# Reading a nanobody interface, substitution by substitution

The target was a sugar ABC transporter permease from Pseudonocardiaceae, possibly a single domain of it.

Target sequence: MNDWAHDLVRRMCDQVDETEAAAGERCPLYLHNGHWRTSARGSWTGGFWAGLLTLRALATGTGDVAPARDRLDVWADADTVLRGMIFWYGSGAERLGLIAPRSSTAKVADSLASGFDPELGAIPWGTALAADGPPVRADGAAGAVPLLDAHGHRDIARHHRDAHSRLDPDWPRGKAWLLLTDPRTDRNVSTEDSSALAIAAVALLKAGRREEGERLLRTLPEGAEYDGMTGLKVVWGDFFTFLGAAIVTGLVLPDAW

Starting nanobody, numbered sequentially rather than by an antibody scheme: EVQLVESGGGLVKPGGSLRLSCAASGFDISKYPSAWFRQAPGKEREFVSAINRSGITYYARSVKGRFTISRDNAKNSLYLQMNSLRAEDTAVYYCAATDFAGLYEDEDWWQYWGQGTLVTVSS

Modelled complex:
Amino acid sequence: MNDWAHDLVRRMCDQVDETEAAAGERCPLYLHNGHWRTSARGSWTGGFWAGLLTLRALATGTGDVAPARDRLDVWADADTVLRGMIFWYGSGAERLGLIAPRSSTAKVADSLASGFDPELGAIPWGTALAADGPPVRADGAAGAVPLLDAHGHRDIARHHRDAHSRLDPDWPRGKAWLLLTDPRTDRNVSTEDSSALAIAAVALLKAGRREEGERLLRTLPEGAEYDGMTGLKVVWGDFFTFLGAAIVTGLVLPDAW
Amino acid sequence: EVQLVESGGGLVKPGGSLRLSCAASGFDISKYPSAWFRQAPGKEREFVSAINRSGITYYARSVKGRFTISRDNAKNSLYLQMNSLRAEDTAVYYCAATDFAGLYEDEDWWQYWGQGTLVTVSS
């Protein structure tokens, strides 16, 4: 019945193998002119690389996720709400029992919660990454909401989600992040940015809108690419493509991430 | 093929002004964040200024109030107006473009780079 999704899982495993060979112990960020650009720290996206390694390990029974997970700890004390994205998507191996839980995951959740600003109704963006801008932005909910919810901060998670649900971003990935965070907003993500479409596909699958999520996932090129710049693959595009296929095939439950 | 070509560098005395240009080809500069970075001899490359898709501008603390980033969509070009130049502004200035919102100060996220143009501020 889901031959296309099982085939996609196999192809994503092959792509993770290729990316890992190119990146070594660094975090892959994006593919540019046939070469992965990498970072020692992984920036806001390092959790997606740990997530890809986790999905590959679930699918194949091979690979060591612990080093990539543990390198994320460089971000544990950073003043950024994007720690939610880093540690939620980076802690899947802990939640799924592939490695022992890390105390830093819970400490980050507690630290984020302690930064809640009642006047904003949200945890503000912070100063470590792109500080010059509004304190509440679409990327700030992704990962943070489920991380807070999973670690005993459900009231803060709800307020944070609701504050972001009121945003009206004019860029496709922002719309996709909000659909993922709060599917009640029912945002229409229509774009040539296939990485945003990959996020939206997972959001639909998680919301129980399976036929729509599958249809969207099947329209993606092999590995999601950014519209407007030829040949660009991004690590979060690969993660959400693989996660979508993993949900459809039953490799993971929708709430695993 | 995406290309960025800087021009307008040169020698200028302290307190003077220069205007740098960056001609983009292979993409529509109005649809992507664009930035200037600079690298002084023996130092790491550092963020100078950026402009996002919506035209909102960002500046490093060291240049705010002296430098102005702008974009001419009809000419597919990015500009940096540099006023009140100081010796510490001496550097190679690079134009950059990216598709990644919200990470302007982190050079790891800038996908396309020009070759650079030298600005020397000296008596």

All structures and binding outcomes here were computed, and none was measured in an experiment.

## The binder's CDR loops

Candidate 1, F100V+W109M, impaired predicted binding relative to the starting design, which served as the reference. Both substitutions replaced large aromatic side chains in the binder's CDR3 with smaller nonpolar ones. Neither design could be placed reliably on the target, so no contacts explained the decline.

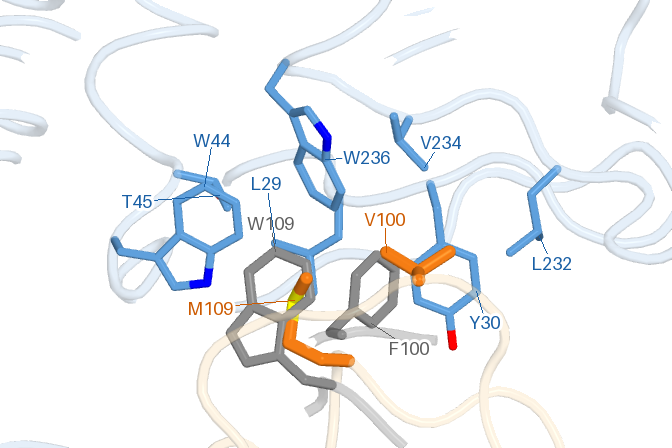
F100V+W109M is shown with target Y30, W44, L232 and W236, with old side chains gray, new ones orange and target residues blue. The close-ups each come from a single predicted structure, whose polar contacts are dashed; some don't hold up in repeat predictions, and the text doesn't count them.

With F100M+W109V, candidate 2 likely ranked below the reference in predicted binding. The same rings were removed, with methionine and valine trading places, and the binding mode remained uncertain. Together these candidates suggested that at least one ring was useful, without showing which.

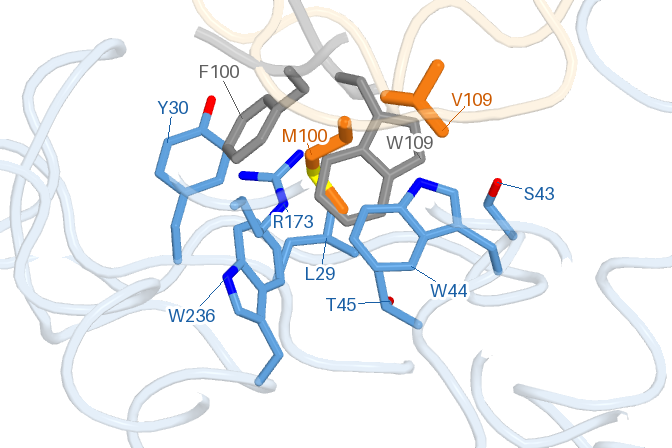
F100M+W109V is shown with target Y30, W44, R173 and W236.

Checked in silico, candidate 3, Y32F+D108T, looked like a downgrade. It removed a hydroxyl from CDR1 and a negative charge from CDR3. Without a dependable structure, the cause could not be traced, and the starting design remained the reference.

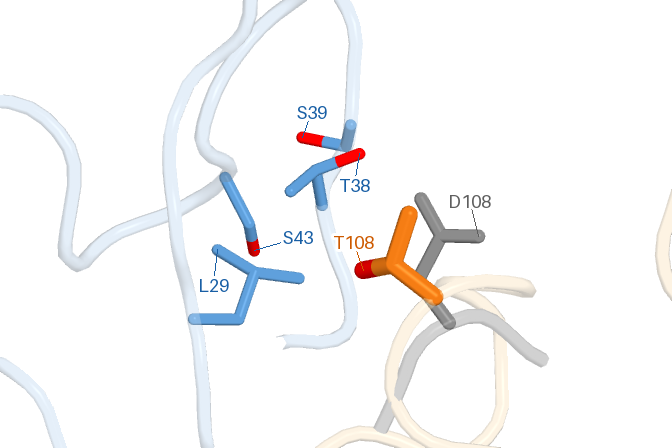
D108T is shown with target L29, T38, S39 and S43.

When introduced into CDR2, I56R greatly improved predicted binding, and candidate 4 became the reference. Exchanging a hydrophobic side chain for a long, positive one gave a complex that could be modelled with confidence. Yet R56 made no consistent contact with the target, so direct interactions did not explain the gain.

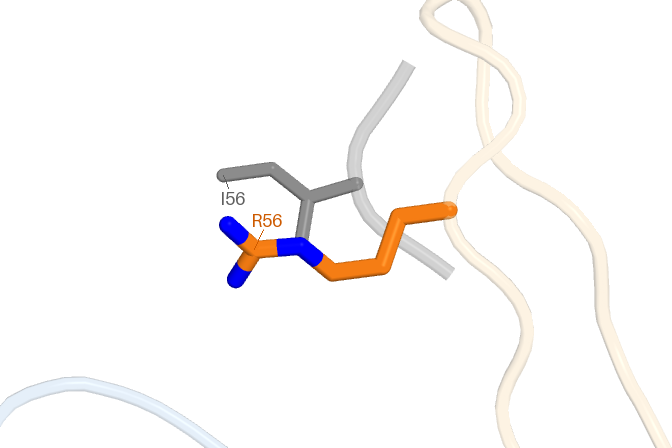
I56R is shown with no target residue near enough to draw.

## CDR3 and the surface around target Y30 and W44

With G102E+W109M, candidate 5 ranked far below the reference as a predicted binder. The binder's W109 had rested against target L29, Y30, S43, W44, T45 and W236 and hydrogen-bonded to S43. Methionine, lacking the broad ring and its NH group, lost that bond and the contacts with Y30 and T45.

Meanwhile, the binder shifted. Its G102 had only grazed target A130, but the new glutamate lay near the similarly charged target D139. Lost packing, repulsion or both could have been responsible.

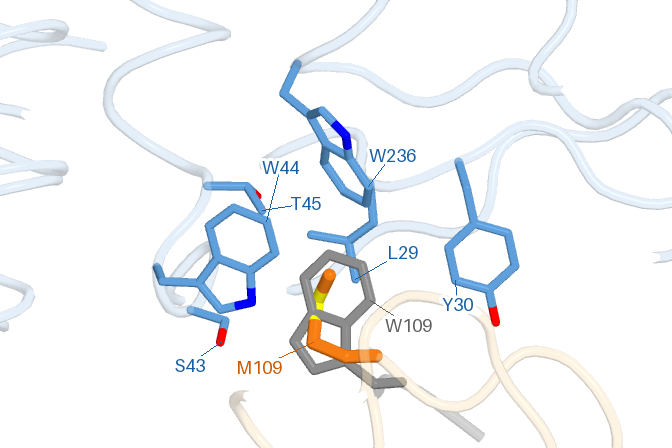
W109M is shown with target L29, Y30, S43, W44, T45 and W236.

Candidate 6, L103P+W109M, looked like a large downgrade in silico. In the reference, the binder's L103 lay against target W44 and L129, and W109 also touched W44. The candidate had no reliable placement. Proline restricts the backbone and may have distorted CDR3, but its effect could not be separated from the loss of tryptophan.

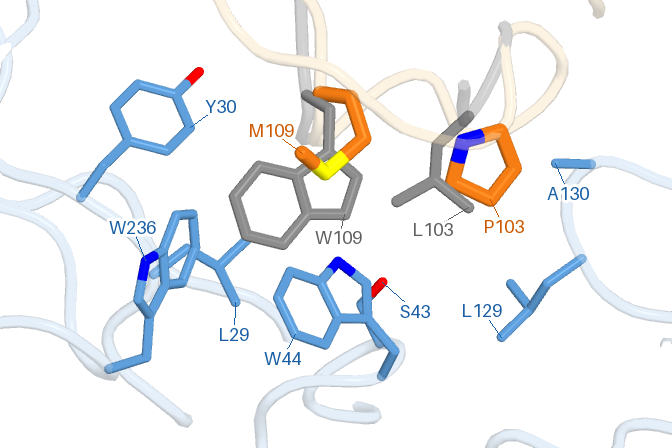
L103P+W109M is laid onto the reference pose beside target Y30, W44, L129 and W236.

On its own, F100V severely impaired predicted binding in candidate 7. The binder's phenylalanine had nestled among target Y30, L232, V234 and W236, and with valine the complex became uncertain. This single substitution showed that position 100 mattered, probably because a short, branched side chain could not cover a hydrophobic patch as the ring had.

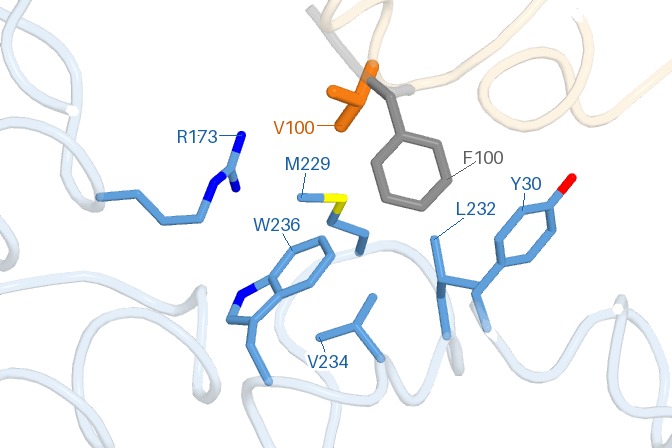
F100V is laid onto the reference pose beside target Y30, L232, V234 and W236.

With Q111L, candidate 8 likely fell below the reference in predicted binding. The binder's glutamine had touched target Y30, and leucine kept that contact while adding H32 and L232. The contacts therefore did not explain the decline, a reminder that touching more residues need not make a better design.

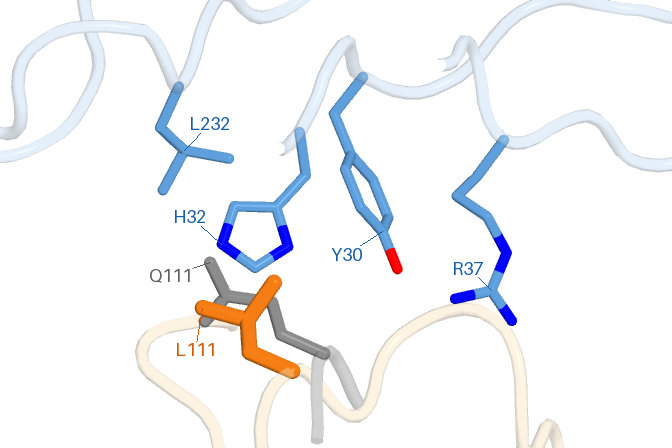
Q111L is shown with target Y30, H32, R37 and L232.

Computation made candidate 9, W109M+Q111L, look like a large downgrade. The tryptophan's packing and hydrogen bond to target S43, and the glutamine's contact with target Y30, gave way to an unresolved binding mode. Since Q111L alone had cost less, losing W109 probably added to the damage. The reference still carried only I56R.

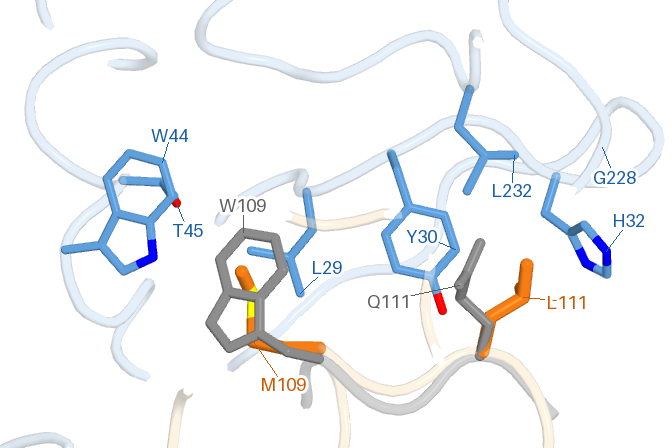
W109M+Q111L is shown with target L29, Y30, H32, W44 and L232.

## CDR3 and the surfaces around target R173 and L129

Introducing A101S+G102E improved predicted binding, making candidate 10 the reference. The binder's A101 had lacked a stable partner, and G102 had only brushed target A130. Now S101 formed a backbone hydrogen bond with target Y226, while E102 lay against W171, hydrogen-bonded to Y226 and made a salt bridge with R173.

The same glutamate had sat near a negative charge in the shifted pose of candidate 5, so its value seemed to depend on where the loop presented it. Its new contacts offered a plausible explanation, although neither substitution was tested alone.

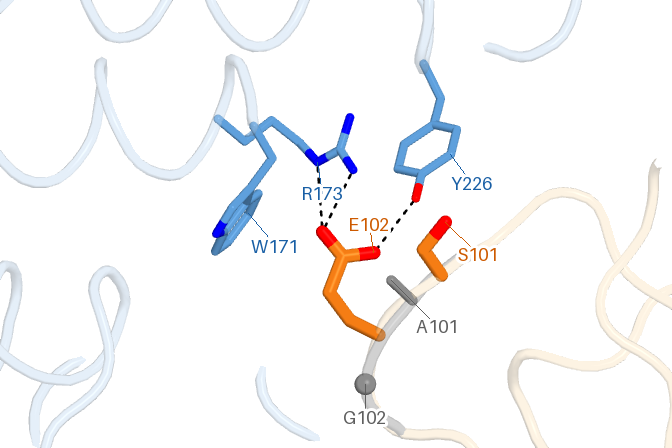
A101S+G102E is shown with target W171, R173 and Y226.

With K31D+E105M, candidate 11 likely ranked above the reference as a predicted binder, and both substitutions were carried forward. Position 31 in CDR1 had no lasting target contact before or after. In CDR3, E105 had skimmed target A130 and A131, whereas methionine settled against L129, A130 and A131 and made a backbone-to-backbone hydrogen bond with L129.

A nonpolar side chain plausibly suited this leucine and alanine stretch better than a charge, though K31D may also have contributed. Elsewhere, the binder's F47, E102 and Y104 gained packing with target A131, Y226 and L82, respectively.

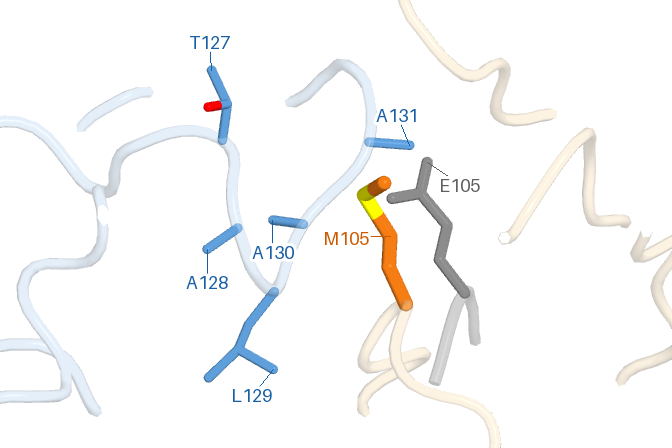
E105M is shown with the target loop from T127 to A131.

Checked in silico, candidate 12, E102P+Y104T, looked like a major downgrade. Proline still touched target W171 but lost the R173 salt bridge, the interactions with Y226 and a backbone hydrogen bond to R137. The binder's Y104 had packed against target W44, L82 and W125 and hydrogen-bonded to D139, while the smaller threonine scarcely reached L129. The binder's Q111 also lost contact with target H32. Either substitution could have accounted for much of the decline.

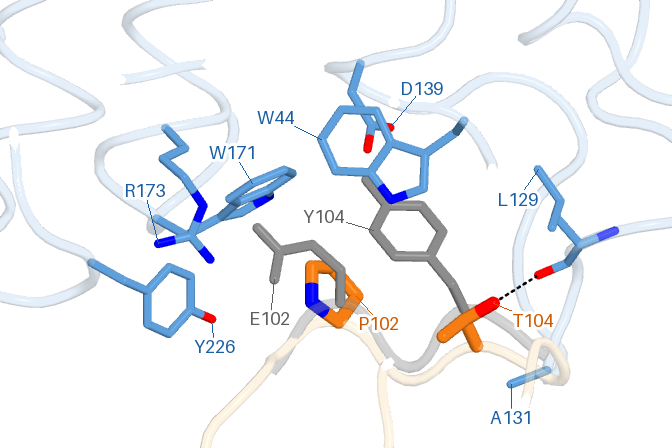
E102P+Y104T is shown with target W44, L129, D139, W171, R173 and Y226.

Introduced alone, Y104V impaired predicted binding in candidate 13. Valine contacted target W44 and L129 but gave up L82, W125 and the hydrogen bond to D139. A new contact between the binder's Y58 and target A131 evidently did not compensate. Tyrosine probably suited this site because it combined a broad ring with a hydroxyl at its tip.

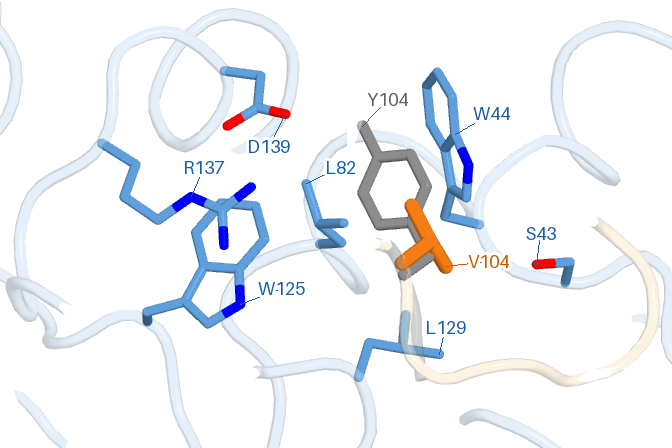
Y104V is shown with target W44, L82, W125, L129 and D139.

With F100V+E102L, candidate 14 ranked far below the reference in predicted binding. The binder's F100 had contacted target Y30, Y226, L232 and V234, whereas valine reached only Y30 and M229. Leucine at 102 could not reproduce glutamate's polar bonds and found no stable partner.

The binder also moved, losing the bond from its S101 to target Y226 and the packing of its M105 and D108 against target L129 and L29, respectively. Its D99 gained hydrogen bonds to target Y30 and H32 and a salt bridge with R37, apparently too little to offset the losses.

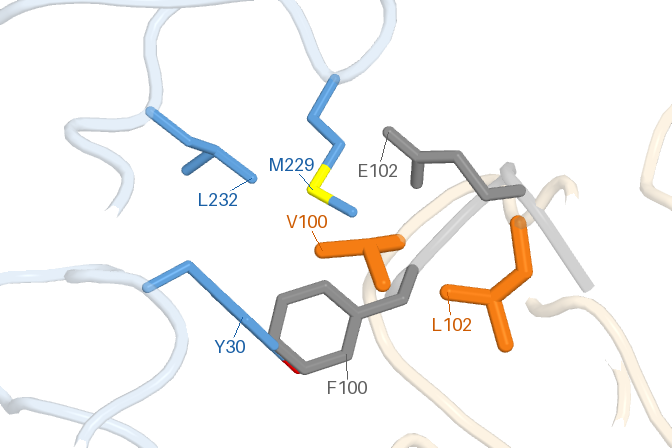
F100V+E102L is shown with target Y30, M229 and L232, with the reference binder laid onto the new pose.

## The whole interface

The best design was candidate 11, carrying K31D+I56R+A101S+G102E+E105M, and its predicted binding was far better than that of the starting nanobody.

Final sequence: EVQLVESGGGLVKPGGSLRLSCAASGFDISDYPSAWFRQAPGKEREFVSAINRSGRTYYARSVKGRFTISRDNAKNSLYLQMNSLRAEDTAVYYCAATDFSELYMDEDWWQYWGQGTLVTVSS

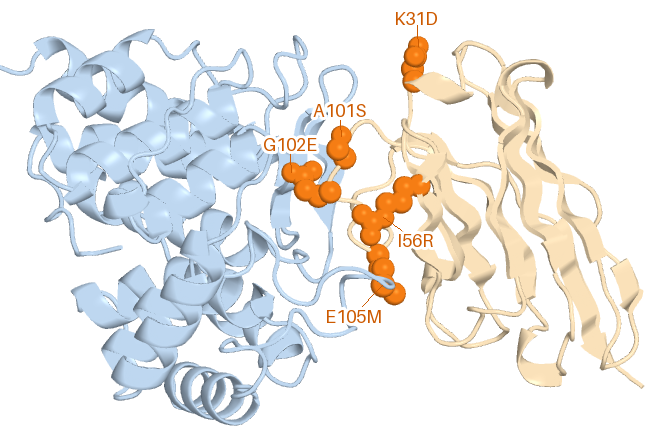
The final complex is shown with the target pale blue, the binder pale orange and the side chains that differ from the start as orange spheres.

CDR3 carried most of the modelled interface. The framework added salt bridges from E44 and K64 to target R41 and D132, and packing from F47 and R61 against target A131 and T127.

The predictions favored aromatic side chains at binder positions 100, 104 and 109: phenylalanine against target Y30 and L232, tyrosine reaching W125 and D139, and tryptophan beside S43, W44 and W236. Single substitutions supported the first two, while the case for W109 rested on paired changes. Also on paired evidence, they favored serine at 101 near target Y226, glutamate at 102 facing R173, and nonpolar methionine at 105 along L129 to A131. Arginine at 56 was strongly favored for reasons the contacts did not reveal.

The predictions argued against shrinking those aromatic residues or putting leucine at 111. They also disfavored combinations that placed proline at 102 or 103, replaced E102 with leucine, or brought a negative charge close to target D139.